The target was a phasin domain-containing protein from Pseudomonadota.

Target sequence: MEIIMSKSTTQFDKIMKDSQSFGTQYSDAYTKSGEIFKKGMEDMVSTMVSLTKDSAAKRSEFVKQVMSSKTPNEFAEMQSKIAKESFDDFMKGANKISEIGVKILTESSEPVSKEVQKSMQKAKKSMAA

Starting minibinder: MLYHMMGRAAILVGLGDPEGAREALREIERYVAEHPPDDEEEEEARLLLPMFKAAVEEVLANN

Structure prediction before any mutation:
């Protein structure tokens, strides 16, 4: 079992190192995976920028709310509300970015994973025959 | 360069090779420590690297 996994990993690394030599189906799959990965990471940057702009806008609104407080009790209640909302918003943003990251890993690896799986099935059939 | 290295690590995660993926992350960290960013694309990738690493570690921990 470990030998099979080790051979699969070694085969993958060898194919990647040799891809420019052969111009093979693995070379095309590797290129497509890289393009998907880069596009996904650019989308993540766009999302982070959007979340930062939203956070800045909310901070400005929070300042206005604090400045409208008329009593010490109103000030304390507003600060507690702002702290809770800020924490909740941070957690939502972190979860969204994490979900995007996992999606990128899955989608970007798929073209290469499909080609490796086809090669392993083909080798398995040859061995069984 | 950095996006390419990160893409390779992502492929190794997708192939179910956690040791290969962790080694690729170490190579990325070594590269970043030894090379200053040389264009806007690499600066962008460096900004994303902590979140990329966290995503890889999350997937590997579930396997």
């Amino acid at each position: 079992m470990e030998i099979i996994m080790s051979k699969s990993t070694t085969q993958f690394d060898k194919i990647m190192k040799d891809s420019q030599s052969f111009g093979t189906q693995y070379s095309d799959a590797y290129t497509k995976s890289g393009e998907i990965f880069k596009k996904g990471m650019e989308d993540m940057v766009s999302t982070m920028v959007s979340l930062t702009k939203d956070s800045a806008a909310k901070r400005s609104e929070f300042v206005k709310q604090v400045m409208s407080s008329k009593t010490p009790n109103e000030f304390a209640e507003m600060q507690s509300k702002i702290a809770k909302e800020s924490f909740d918003d941070f957690m939502k943003g972190a979860n969204k970015i994490s979900e995007i990251g996992v999606k990128i890993l899955t989608e970007s690896s798929e073209p290469v994973s499909k080609e490796v799986q086809k090669s392993m099935q083909k080798a398995k059939k040859s061995m069984a025959a | 360069m950095l996006y390419h290295m990160m893409g390779r690590a992502a492929i190794l995660v997708g192939l179910g090779d956690p040791e290969g993926a962790r080694e690729a992350l170490r190579e990325i960290e070594r590269y970043v420590a030894e090379h200053p960013p040389d264009d806007e694309e690499e600066e962008e990738a460096r900004l994303l690297l902590p979140m990329f690493k966290a995503a890889v570690e999350e997937v590997l921990a579930n396997n």

All structures were computed rather than measured, and every statement about binding is a prediction drawn from a modeled interface.

## Candidate 1

A10F+E41V was predicted to weaken binding, and the complex could not be modeled with confidence. In the template, the best design so far, Ala10 lay against target Phe37 and Leu105, while Glu41 formed a salt bridge with target Lys38. A phenyl ring may have crowded the first site, and valine could not supply the charge at the second.

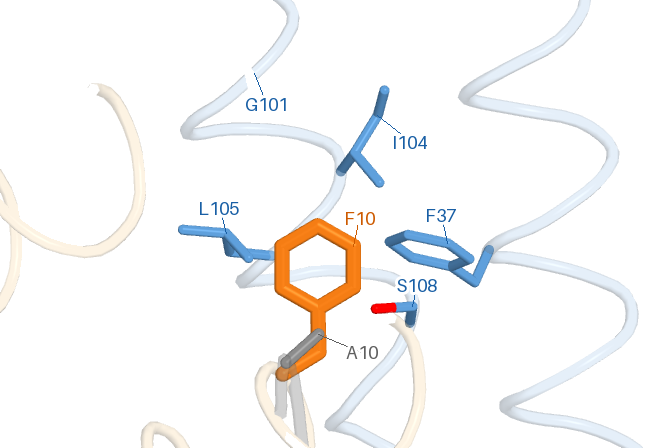
A10F overlaid on the template's pose near target Phe37 and Leu105, with the old side chain gray, the new one orange and target residues blue. In every panel, a dashed line is a polar contact in that particular model; the description keeps to bonds found in a majority of the models.

## Candidate 2

Predicted binding weakened with Y3F+G14D+F52Q, and the pose was uncertain. Binder Tyr3, which touched target Met41, lost only a hydroxyl. Likelier costs were the charge placed where Gly14 had grazed target Ser109 and Ser113, and the polar amide replacing Phe52 against target Phe37 and Leu105.

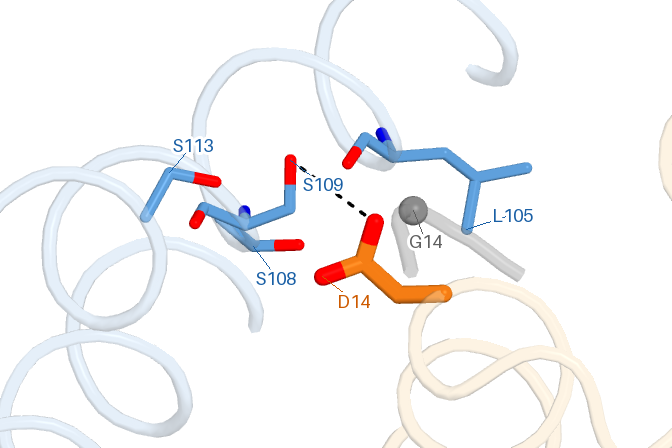
G14D with target Leu105, Ser108, Ser109 and Ser113.

## Candidate 3

G14Q+E41Q was expected to weaken binding and gave no reliable pose. Glutamine kept roughly the shape of binder Glu41 but lacked its charge for target Lys38. At binder position 14, even a neutral side chain may have needed more room than the target's serines allowed.

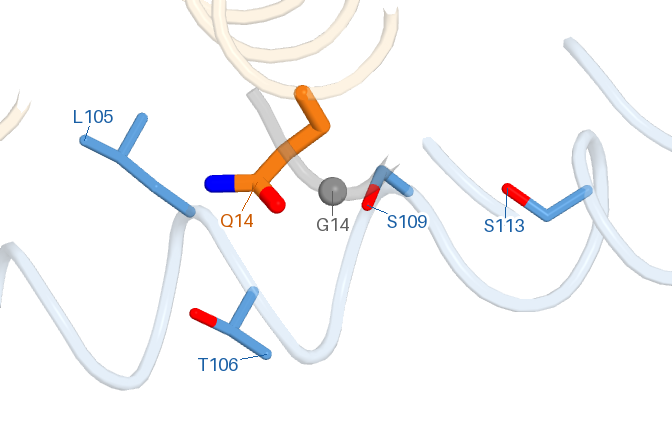
G14Q with target Leu105, Thr106, Ser109 and Ser113.

## Candidate 4

For G7Y+F52G+A55M, the prediction was weaker binding, with the placement unresolved. The binder gained bulk at Gly7, beside target Phe37, and at Ala55, over target Gly101. Meanwhile, removing its Phe52 ring probably left a hydrophobic cavity and loosened the third helix. No single mutation could be blamed.

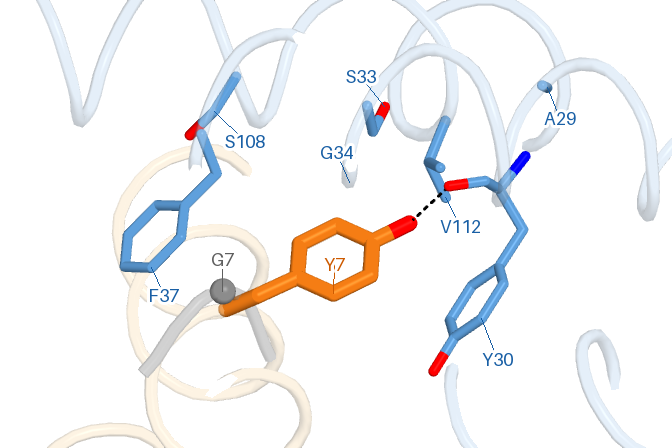
G7Y with target Tyr30, Ser33, Gly34 and Phe37.

## Candidate 5

V56S left predicted binding essentially unchanged, and the template was retained. Binder Val56 had rested on target Leu105, which serine only brushed. Contacts of binder Ala10 with target Leu105 and binder Leu48 with target Met48 also lapsed. Position 56 apparently contributed little.

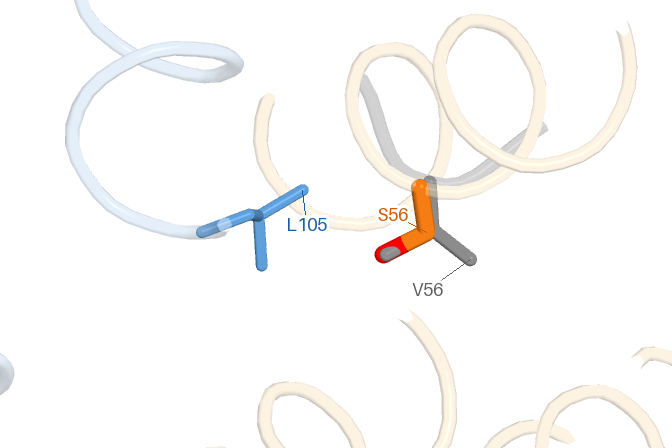
V56S beside target Leu105.

## Candidate 6

I11E+L15S+M51Y was predicted to weaken binding, leaving the pose in doubt. Binder Ile11 had nestled among target Phe12, Tyr30, Ser33 and Val112, and binder Leu15 against target Phe12, Ser113 and Val116. Polar replacements probably suited this largely oily surface poorly. Tyrosine was also less pliable than binder Met51, which had fitted against target Met48 and Ile97.

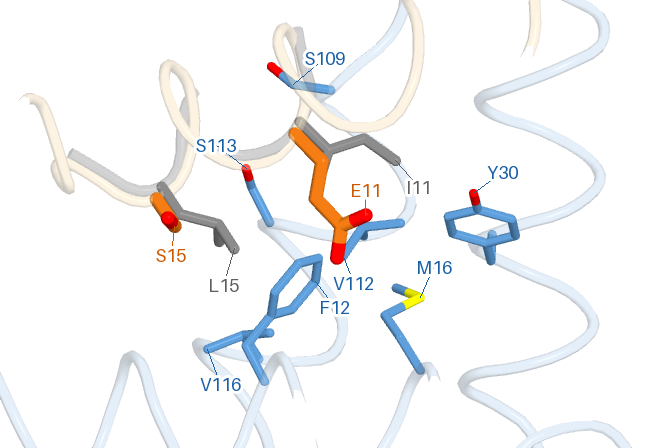
I11E+L15S overlaid on the template's pose near target Phe12, Tyr30, Val112 and Val116.

## Candidate 7

Modeled binding weakened with L47Q+M51K+A55L, and no dependable pose emerged. Binder Leu47 had no lasting target contact to lose. Lysine, however, brought charge to the site facing target Met48 and Ile97, and leucine may have been too long for the space over target Gly101.

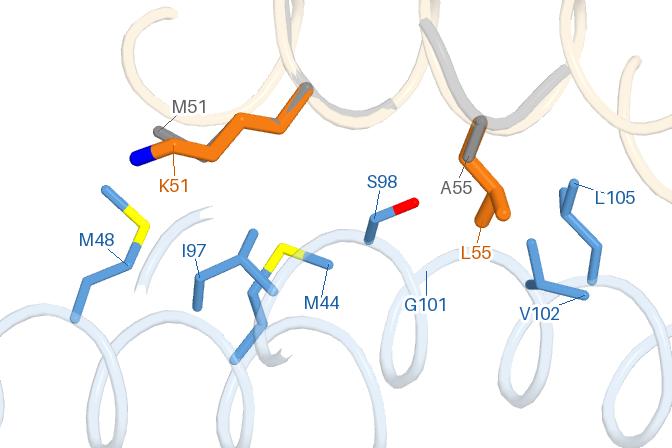
M51K+A55L overlaid on the template's pose near target Met48, Ile97 and Gly101.

## Candidate 8

L15A alone was predicted to weaken binding and made the pose uncertain. A methyl group presumably could not cover target Phe12, Ser113 and Val116 as leucine had. This isolated mutation was direct evidence that the model depended on binder Leu15.

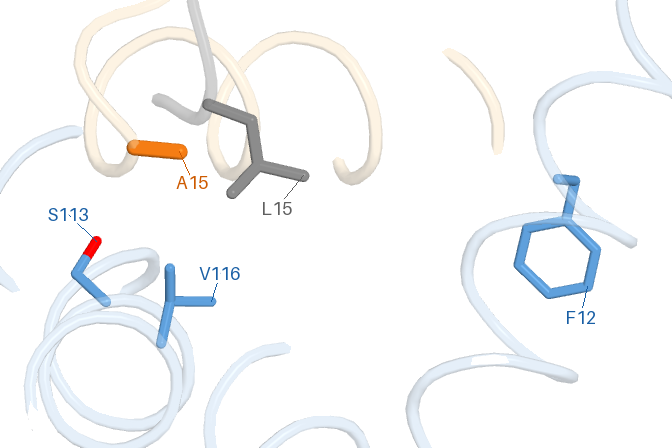
L15A with target Phe12, Ser113 and Val116.

## Candidate 9

A10V+E41K+L47V was expected to weaken binding, with no trustworthy placement. Lysine put a like charge opposite target Lys38, probably turning attraction into repulsion. Branching at binder position 10 may have crowded target Phe37 and Leu105, whereas shortening binder Leu47 removed no steady contact.

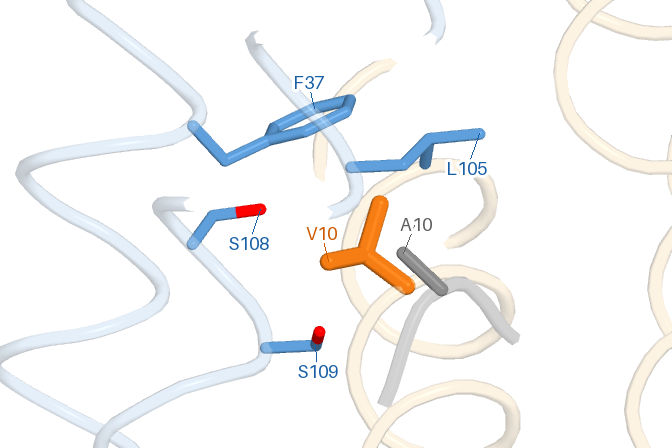
A10V with target Phe37, Leu105, Ser108 and Ser109.

## Candidate 10

A10I+E58Y yielded weaker predicted binding and an uncertain complex. Tyrosine replaced the binder carboxylate that had hydrogen-bonded to target Ser98. Isoleucine, like phenylalanine and valine before it, may have overfilled binder position 10, although each came with other mutations.

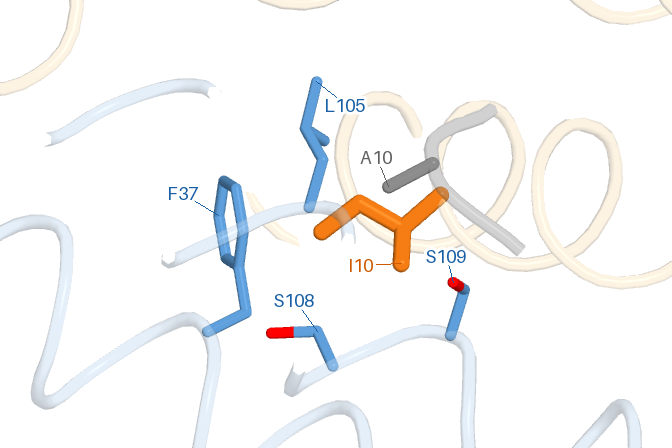
A10I with target Phe37, Leu105, Ser108 and Ser109.

## Candidate 11

A55V was predicted to strengthen binding greatly and became the template. Binder Ala55 had touched only target Gly101, while valine also reached target Val102 and Leu105. Glycine leaves a shallow hollow on a helix, which this compact branch seemed to fill. The earlier methionine and leucine might have been too long, but neither was tested alone.

Elsewhere, binder Met51 took over from binder Leu48 in contacting target Met44. The gain came despite losing the salt bridge from binder Arg8 to target Asp13 and the contact of binder Ile11 with target Phe12.

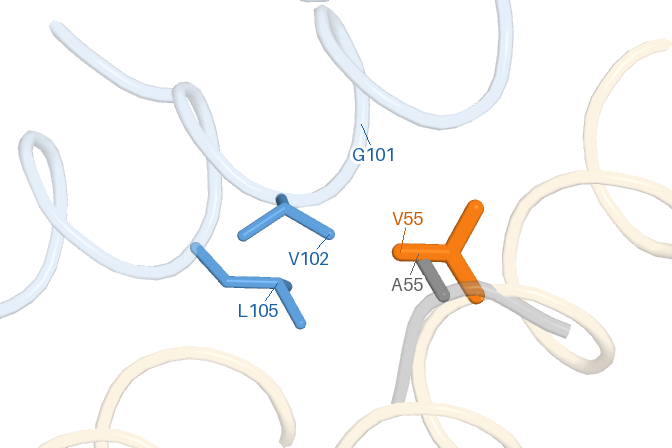
A55V with target Gly101, Val102 and Leu105.

## Candidate 12

Against the new template, M6R+E41V was predicted to weaken binding sharply, and the pose became unreliable. Binder Met6 had offered a nonpolar surface to target Phe37. Arginine can stack on aromatic rings, but partly burying its charge may have been costly. Valine again removed the partner of target Lys38.

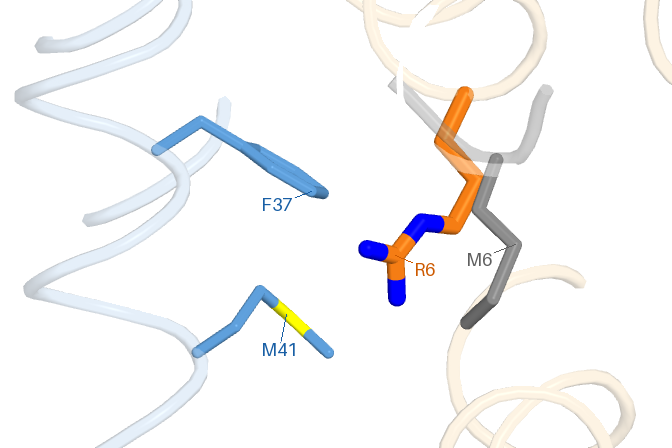
M6R with target Phe37 and Met41.

## Candidate 13

Predicted binding strengthened with E43R+L47Y, and both mutations were carried forward. Neither binder position had contacted the target steadily, and Arg43 still did not. Tyr47 now reached target Met48, and binder Leu48 regained target Met44. Aromatic rings pair well with methionine, making tyrosine the likelier contributor, though an effect of the charge reversal could not be excluded.

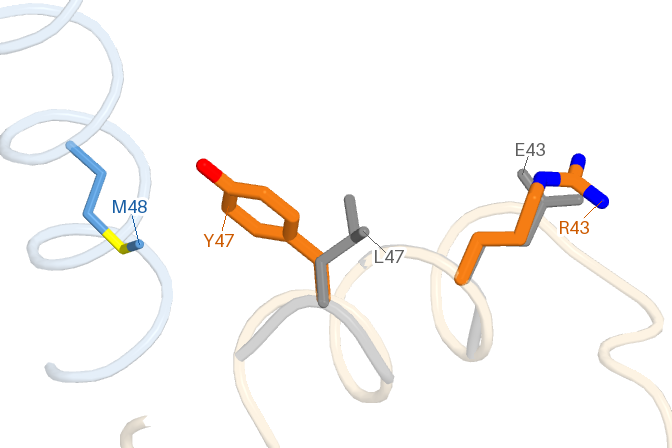
E43R+L47Y with target Met48, the old binder overlaid on the new pose.

## Candidate 14

G14Q+E58L was expected to weaken binding severely and could not be placed reliably. Leucine could not reproduce the hydrogen bond from binder Glu58 to target Ser98. Glutamine again added bulk near target Ser109, where binder Gly14 may have permitted close approach.

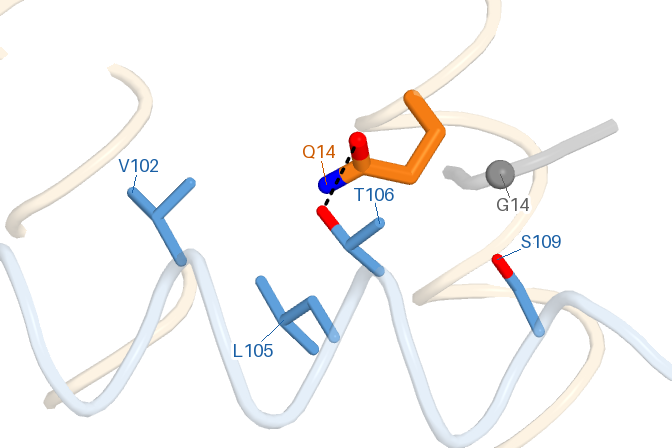
G14Q with target Val102, Leu105, Thr106 and Ser109.

## Candidate 15

With F52L+E58R, predicted binding weakened greatly and the pose was doubtful. Leucine kept binder position 52 hydrophobic but lacked the broad aromatic face that had met target Phe37 and Leu105. Arginine changed both the charge and the reach of the side chain facing target Ser98. Either could have accounted for the loss.

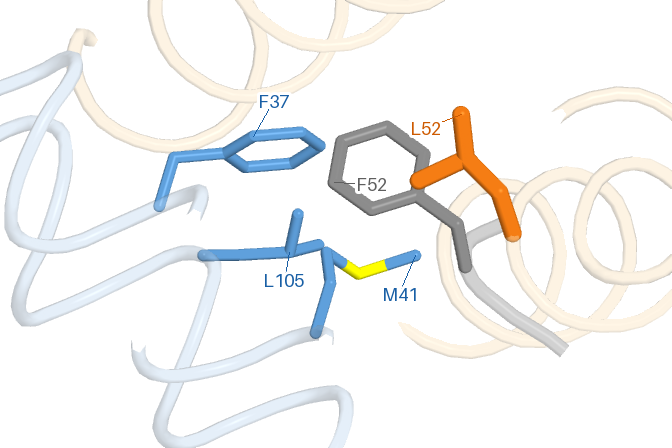
F52L with target Phe37, Met41 and Leu105.

## Candidate 16

G7Q+L48P+E57L was predicted to strengthen binding and became the template, in a shifted pose. Binder Gly7 had only grazed target Phe37. Glutamine lay along target Tyr30, Ser33, Gly34 and Phe37, hydrogen-bonding to Ser33 and the Tyr30 backbone. Its flexible stem and polar tip seemed suited to this mixed surface, perhaps more than the tyrosine tried earlier.

Binder Pro48 kept leucine's contacts with target Met41 and Val45 but lost target Met44, and binder Leu57 made no steady contact. Binder Tyr3 exchanged target Lys38 for Phe37, Tyr47 gained target Val45, and Met51 gained target Met48. Binder Ile11 lost target Ser33, and binder Leu15 lost target Val112. Gln7 offered the clearest explanation, but it was not isolated, and proline, which usually strains a helix, may have helped or merely been tolerated.

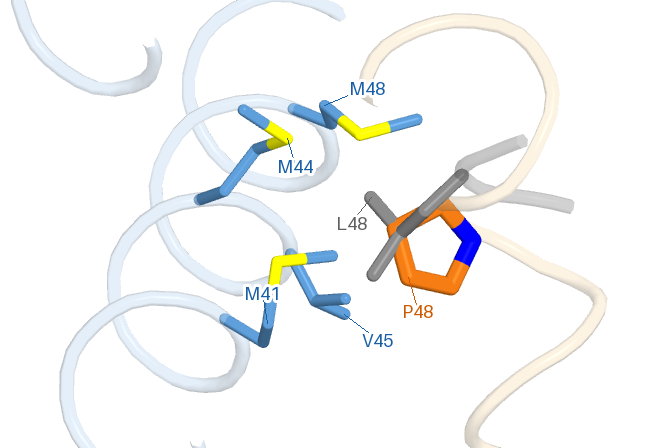
L48P with target Met41, Met44, Val45 and Met48.

## The resulting design

The best design combined G7Q+E43R+L47Y+L48P+A55V+E57L. It was predicted to bind far more strongly than the starting minibinder, with a confidently modeled interface.

Final sequence: MLYHMMQRAAILVGLGDPEGAREALREIERYVAEHPPDDEEEREARYPLPMFKAVVLEVLANN

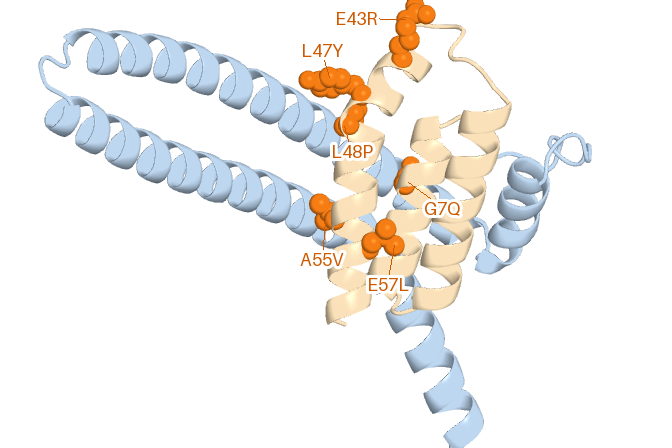
The whole final complex, with the target pale blue, the binder pale orange and side chains that differ from the start as orange spheres.

The predictions favored close hydrophobic packing by the binder's first and third helices. Target Phe37 and Leu105 formed the center, met by the binder's small Ala10 and aromatic Phe52, with Tyr3 and Met6 also covering Phe37. Binder Ile11 and Leu15 supplied aliphatic bulk toward target Val112 and Val116, while binder Tyr47 and Met51 covered target Met48. The clearest single-mutation lessons were to keep leucine at binder position 15 and place valine at 55, over target Gly101. Binder position 56 tolerated serine.

Favored polar groups had specific partners: binder His4 with target Tyr30, binder Gln7 with target Tyr30 and Ser33, and binder Glu58 with target Ser98. On the less certain evidence of combined mutations, the predictions disfavored enlarging binder Ala10 or Gly14, removing the Phe52 ring, and putting charge at binder positions 6, 11 or 51. They also disfavored replacing binder Glu58 or Glu41, although the latter's salt bridge was absent from the final model.